Q: What surface does this nanobody cover on its target, an enoyl-CoA hydratase/isomerase family protein from Chloroflexota?

Target sequence: MKNLLDNPQTLLIDIQGYVAYITLHRPQAKNAMNYAMIGELFDVFTALKSRPEIRAVVLSGAEGTFCAGGDIKEMRTSPVPASESACNLDAMLQAVNEAPQIVIAKIEGAALGGGLGLVCVSDVAISSETALFGLPEVRLGIAPSFISPYVLARIGLTRSRELMLTGRRFKGAEALNYGLVHQCCPADELDNAVAAVLADIQQCAPGAIAAIKALIFEVADKPPEVTLAYRADLLNALRAGEEAQEGMQSFSQKRPPKWSLKDES

Starting nanobody, numbered sequentially along the chain: QVQLQESGGGLVQAGGSLRLSCAASGYTFSLYDMAWYRQAPGKEREFVAAITTEGDPGYADSVKGRFTISRDNAKNTVYLQMNSLKPEDTAVYYCAAFRLDAGKLYSYWGQGTQVTVSS

The two are predicted to dock like this:
Amino acid sequence: MKNLLDNPQTLLIDIQGYVAYITLHRPQAKNAMNYAMIGELFDVFTALKSRPEIRAVVLSGAEGTFCAGGDIKEMRTSPVPASESACNLDAMLQAVNEAPQIVIAKIEGAALGGGLGLVCVSDVAISSETALFGLPEVRLGIAPSFISPYVLARIGLTRSRELMLTGRRFKGAEALNYGLVHQCCPADELDNAVAAVLADIQQCAPGAIAAIKALIFEVADKPPEVTLAYRADLLNALRAGEEAQEGMQSFSQKRPPKWSLKDES
Amino acid sequence: QVQLQESGGGLVQAGGSLRLSCAASGYTFSLYDMAWYRQAPGKEREFVAAITTEGDPGYADSVKGRFTISRDNAKNTVYLQMNSLKPEDTAVYYCAAFRLDAGKLYSYWGQGTQVTVSS
Repeated sequence: MKNLLDNPQTLLIDIQGYVAYITLHRPQAKNAMNYAMIGELFDVFTALKSRPEIRAVVLSGAEGTFCAGGDIKEMRTSPVPASESACNLDAMLQAVNEAPQIVIAKIEGAALGGGLGLVCVSDVAISSETALFGLPEVRLGIAPSFISPYVLARIGLTRSRELMLTGRRFKGAEALNYGLVHQCCPADELDNAVAAVLADIQQCAPGAIAAIKALIFEVADKPPEVTLAYRADLLNALRAGEEAQEGMQSFSQKRPPKWSLKDES
Repeated sequence: QVQLQESGGGLVQAGGSLRLSCAASGYTFSLYDMAWYRQAPGKEREFVAAITTEGDPGYADSVKGRFTISRDNAKNTVYLQMNSLKPEDTAVYYCAAFRLDAGKLYSYWGQGTQVTVSS
């Protein structure tokens, strides 16, 4: 099976069955996102669009830290950011957000600034109790410009104002309370929590998952009447497709659908 | 520009047969699941039959055993053979093409052809 990227410099990529494990791998920089990592994440998530056999992505950081934010040293030494640099971060966040797979963030250590932004574009986020979160850009005299739409969508306007304007840090229990993450547990239980989510995903039709992600984004900010034709056509397309035929047939035959069976090869 | 054109509708006596055709142009036919829907006056449009890109057919319970969907990728055409027609089958029949590509929906509909089944 071909990997998602040849010779990654900032990521470890391990495909096991239908799951792609993607590890941010700049441990000496606490996995801070430099331009290379942003580009490699974009390329990986672009490649995932043509890999329907991959049903889930587990995103994590090497050596006990998820992502400490943007690479401040690179930011200081670059010329004034060109539109290319800004577009690359925005394009990467959009590619992760809209991936046709379920994206699971497994978070320990820290998820700060751009790292918190990466959590916001995951579908399921699971944090250790001790993981540290925050939007420290204001304390550096800059702003979380490109992650801001995703942060607002994830935790809402009032909490975003409080966190973005103070730069204060918070831990896993608060992250859960704010809706930034969906589960919070001890660090040594993170792998088991991820495995439980993967077990649920095994029961889900992969094409339906991709269609539901597109549906969520299409309807989220529109009045219901604007999207009625789209919502009807999506349901019609799914009902006409192979997954719905298999799902309904398996139900009638009192057997599990094919996508829920474990891979034997 | 994607176009779907239905034909073969008309008036038929109960117990009779009709064969609907839907000619497709302006897209790669083999990449689309094809379907027939119908709508009687004052009712919601309802599923009748579908045939996947792999050629696997599916039917609504109300038409199983009476209707047969098929496709000819060389002619860019999908067919609906309707046998043992009942007055309840009276409707405008629509051809549809659907593709979901990494969750992104592409959908096209024909203009419909009238089928009327008299008792």

A: It covers a mostly helical patch centred on target residues Y230 to Q245. The binder's CDR3 lies against target L234, A237 and L238, its framework reaches D233, N236 and R239, and its CDR2 meets A240, G241 and E242. All structures and binding outcomes here come from a model's assessment of each variant's interface, not from measurement.

Q: With the start as our template, what do T52N and D56S do in CDR2? T52 rests against target G241 and E242, and D56 sits near that same glutamate.

A: Predicted affinity is far lower. The nanobody cannot be placed reliably, and neither change can be blamed individually.

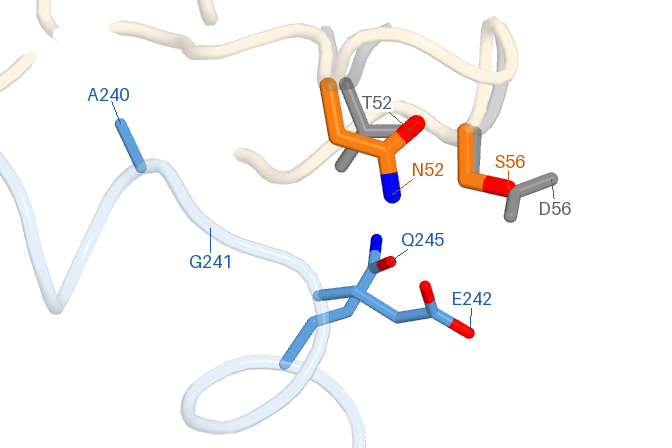
T52N and D56S near target G241 and E242, with old side chains gray, new ones orange and target residues blue. Dashes in these pictures mark polar contacts in a single prediction; the text follows the consensus of the predictions, so the two can differ.

Q: What about E54N, P57N and L105V? In CDR2, E54 grazes target E242 and P57 grazes target Q245, while L105 in CDR3 lies against target Y230, D233 and L234.

A: Together they are predicted to impair binding severely, leaving no dependable pose. The shorter valine may cover the helix poorly, but the CDR2 changes could also contribute.

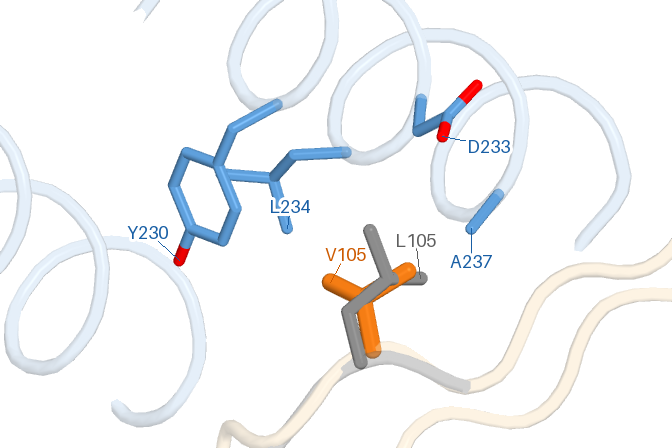
L105V beside target Y230, D233 and L234.

Q: And T52S with the CDR3 changes L100I and G103E? T52 meets target G241 and E242, L100 contacts target A211, A237 and L238, and G103 skims target A210, A211 and A214.

A: This variant has much lower predicted affinity and an uncertain placement. Glutamate may fit badly beside the alanines, or threonine's methyl group may matter.

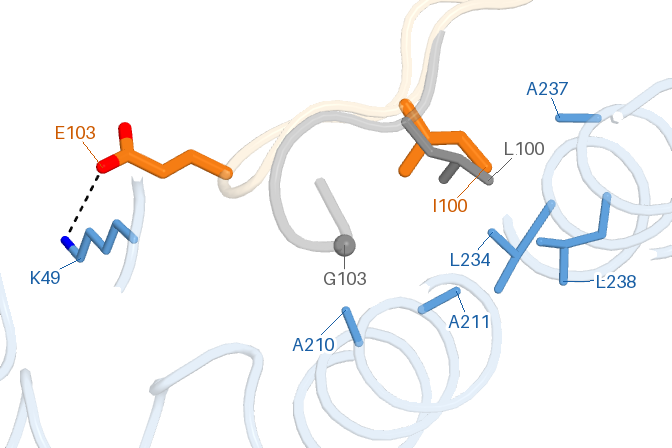
L100I and G103E near target A210, A211, A237 and L238.

Q: How does D33S fare? This CDR1 aspartate only brushes target A240 and G241.

A: Predicted affinity is about the same, so the template stays. Serine sits against target A240 and hydrogen-bonds to its backbone, apparently for little net gain.

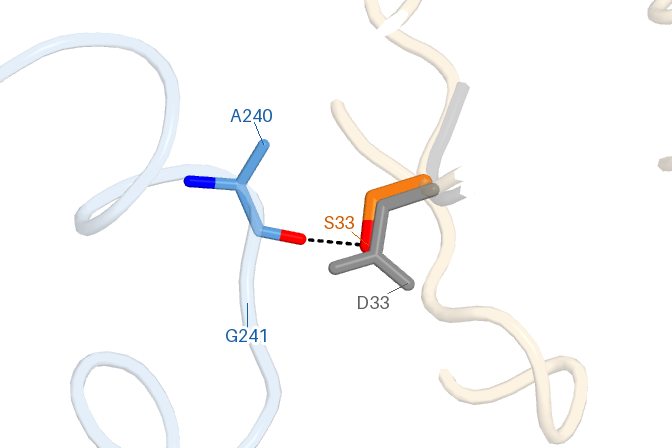
D33S beside target A240 and G241.

Q: In CDR3, F98 lies across target N236, A237 and A240. What happens with F98I?

A: It is predicted to impair binding greatly, and no reliable pose emerges. A branched side chain probably cannot replace a flat ring on this stretch of helix.

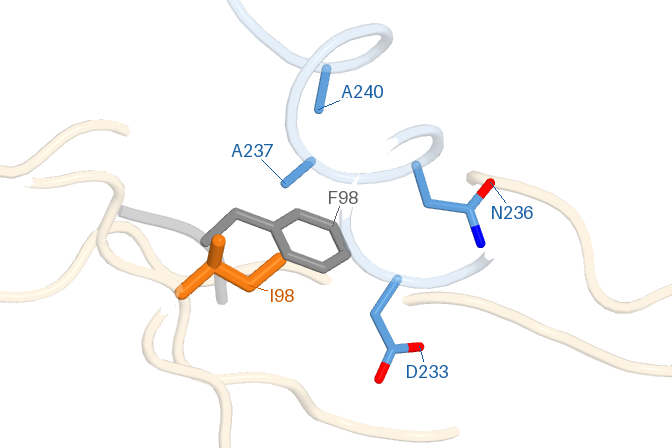
F98I facing target N236, A237 and A240.

Q: What about A50V, L100M and A102G? A50 in CDR2 touches target A240, L100 meets target A211, A237 and L238, and A102 in CDR3 touches the target's P100.

A: Predicted affinity is far lower, with no trustworthy contacts to inspect. All three reshape nonpolar contacts, so any could be responsible.

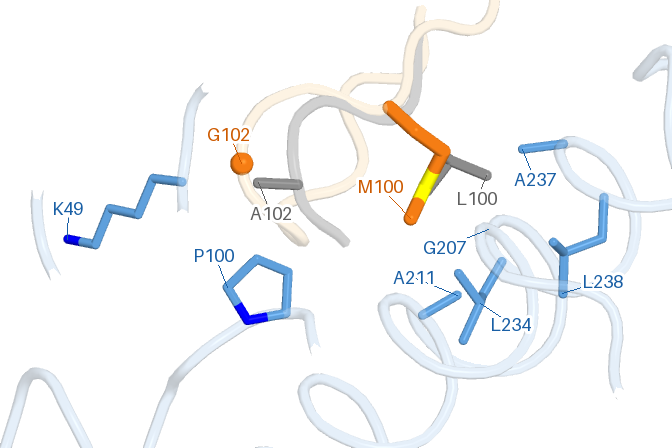
L100M and A102G laid onto the template's pose, near target P100, A211, A237 and L238.

Q: And A102L alone, at that contact with target P100?

A: Binding is predicted to be badly impaired. The pose is uncertain, but there may be room only for a small residue.

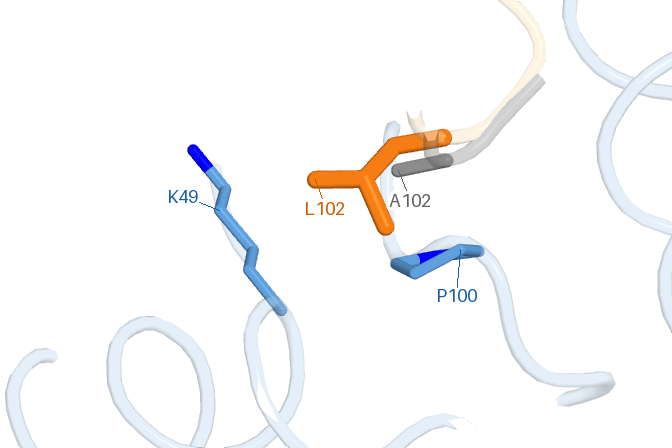
A102L near target K49 and P100.

Q: What does D56N do, where the binder's aspartate sits close to target E242?

A: It is predicted to improve binding, and this variant becomes the template. Asparagine rests against target E242 and hydrogen-bonds to it. A neutral amide of similar size likely replaces repulsion between two negative charges with a favorable contact.

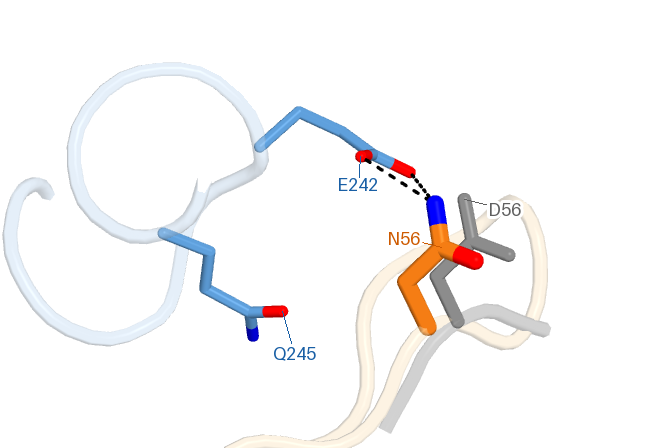
D56N beside target E242 and Q245.

Q: How about A35L with L100F? A35 in CDR1 just reaches target A240, and L100 now contacts target A237 and L238.

A: The pair gives much lower predicted affinity and no settled pose. Both add bulk, so crowding at either site is plausible.

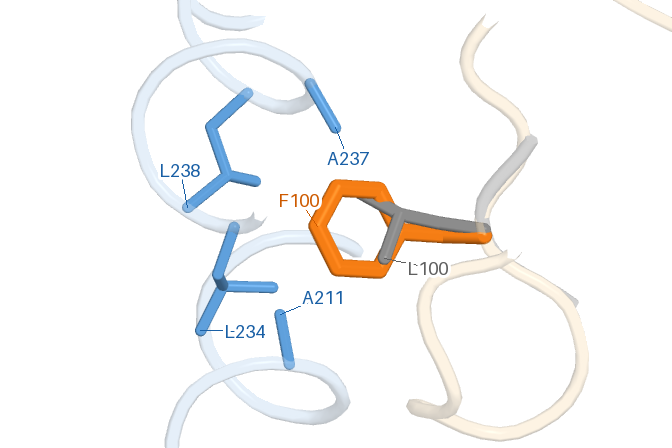
L100F laid onto the template's pose, near target A211, A237 and L238.

Q: What of D33S, E54K and L100I together? D33 brushes target A240 and G241, E54 lies against the like-charged target E242, and L100 meets target A237 and L238.

A: Predicted affinity is higher, and all three enter the template. S33 hydrogen-bonds to the backbone of target A240, and I100 adds contact with target A211. K54 touches target E242 and bonds to it through its own backbone, although N56 loses its packing there. Relief of charge repulsion is a plausible reason, but E54K is not isolated. The result also suggests that L100I alone does not explain the earlier loss alongside T52S and G103E.

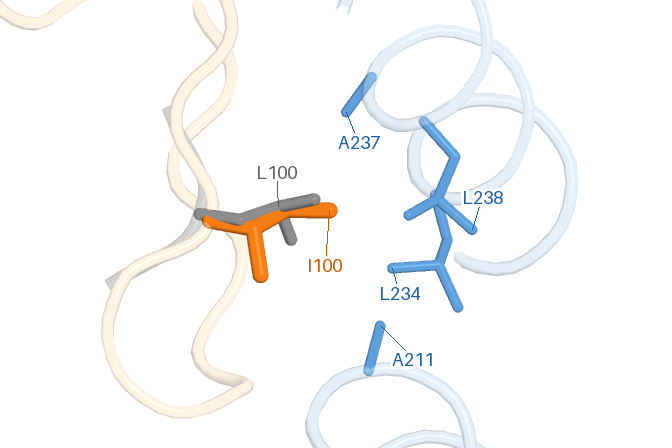
L100I among target A211, L234, A237 and L238.

Q: L105 lies against target Y230, D233 and L234. How does L105I compare?

A: Predicted affinity is far lower. Isoleucine touches the same residues, but the hydrogen bonds from K54 to target E242 and from W109 to target D233 disappear, as does A102's contact with target P100. Branching nearer the backbone, which valine shares, may shift how the nanobody sits.

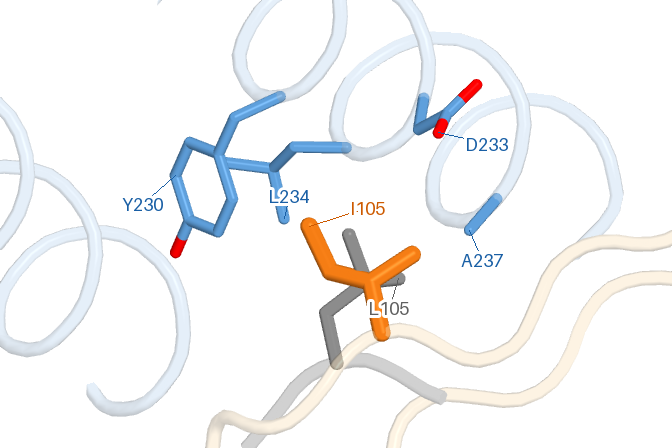
L105I beside target Y230, D233 and L234.

Q: What about S33D with R99L? S33 bonds to the backbone of target A240, while R99 in CDR3 has no consistent target contact.

A: Predicted binding is essentially unchanged, and the template stays. D33 still touches target A240 without the hydrogen bond, L99 finds no steady partner, and K54 loses its backbone bond. Those two bonds seem dispensable.

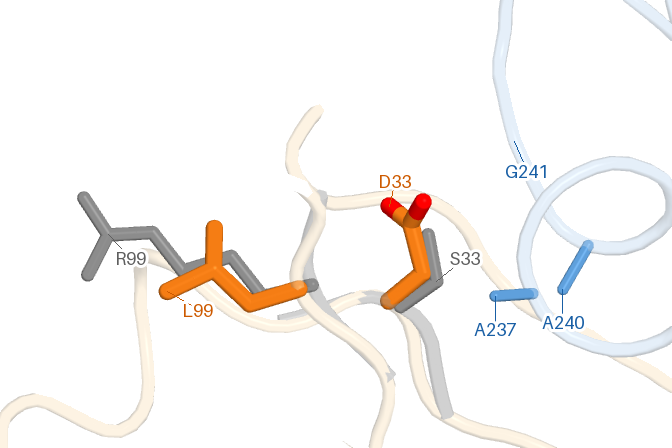
S33D and R99L with target A237, A240 and G241.

Q: And P57L, where the proline lightly touches target Q245?

A: This is predicted to impair binding. Leucine makes the same marginal contact, so the contacts offer no explanation. Proline's rigidity may help shape CDR2.

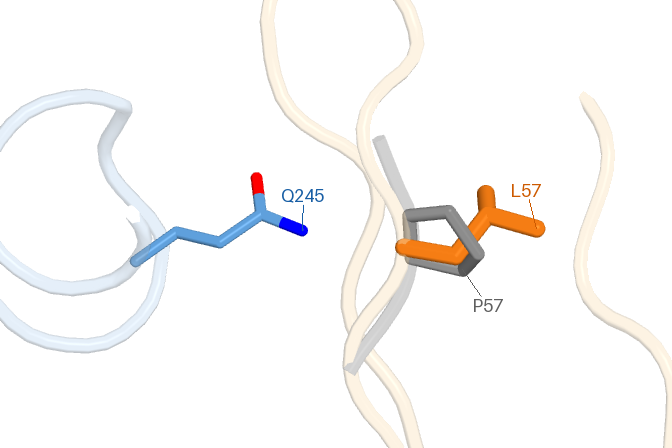
P57L near target Q245.

Q: What if P57L comes with F98H? In the template, P57 grazes target Q245 and F98 rests on target N236 and A237.

A: Predicted affinity is lower than the template's. Both positions keep their contacts, and binder Y37 gains a hydrogen bond to the backbone of target N236. P57L could account for the loss, so histidine's flat ring may be better tolerated than isoleucine.

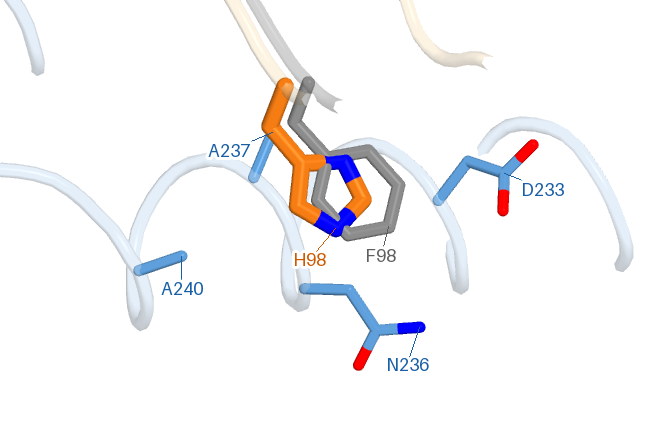
F98H facing target N236 and A237.

Q: How about S33D with G58N? S33 touches and bonds to target A240, while G58 in CDR2 makes no lasting target contact.

A: The pair is predicted to improve binding and joins the template. N58 reaches target Q245 and N56 regains its packing against target E242. D33 stays against target A240 without the hydrogen bond, and K54's backbone bond is lost. Since exchanging serine and aspartate seems to matter little in other variants, G58N is the likelier contributor.

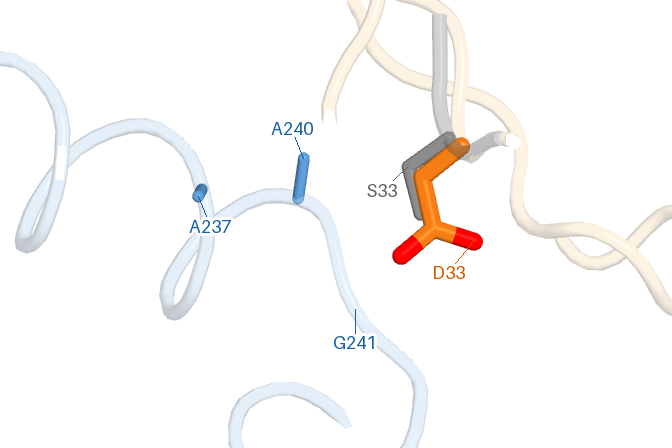
S33D beside target A240 and G241.

Q: What do A50R and G103P do? A50 touches target A240, and G103 skims target A210, A211 and A214.

A: They are predicted to impair binding severely, with no reliable placement. Arginine may be too large for the site, or proline may distort CDR3.

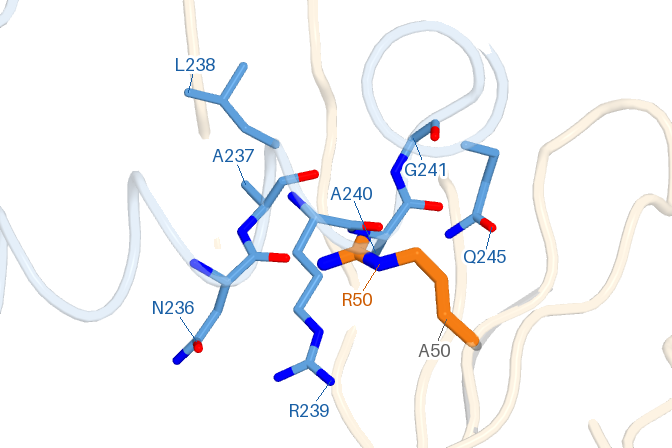
A50R laid onto the template's pose, near target R239, A240 and G241.

Q: Which design comes out best overall?

A: The template carrying E54K, D56N, G58N and L100I, whose predicted affinity is far higher than the start's.

Its sequence: QVQLQESGGGLVQAGGSLRLSCAASGYTFSLYDMAWYRQAPGKEREFVAAITTKGNPNYADSVKGRFTISRDNAKNTVYLQMNSLKPEDTAVYYCAAFRIDAGKLYSYWGQGTQVTVSS

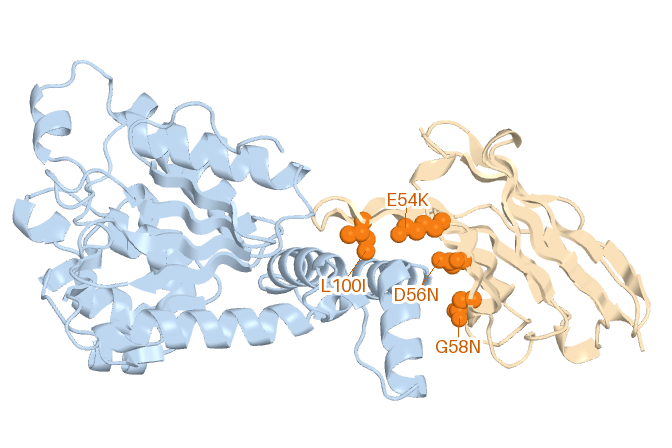
The whole final complex, with the target pale blue, the binder pale orange and side chains that differ from the start as orange spheres.

Q: What does this target want from a binder?

A: The predictions favor closely fitted nonpolar side chains in CDR3: a flat ring at 98 over target N236 and A237, isoleucine or leucine at 100 against target A237 and L238, and leucine at 105 against target Y230 and L234. The best design also keeps alanines at 50 and 102, with hydrogen bonds from Y37 to target N236 and from S107 and W109 to target D233.

In CDR2, they favor neutral polar or positive residues around target E242 and Q245, namely T52, K54, N56 and N58, with proline retained at 57. They disfavor negative charge near target E242, isoleucine at binder positions 98 and 105, and leucine at 57 and 102.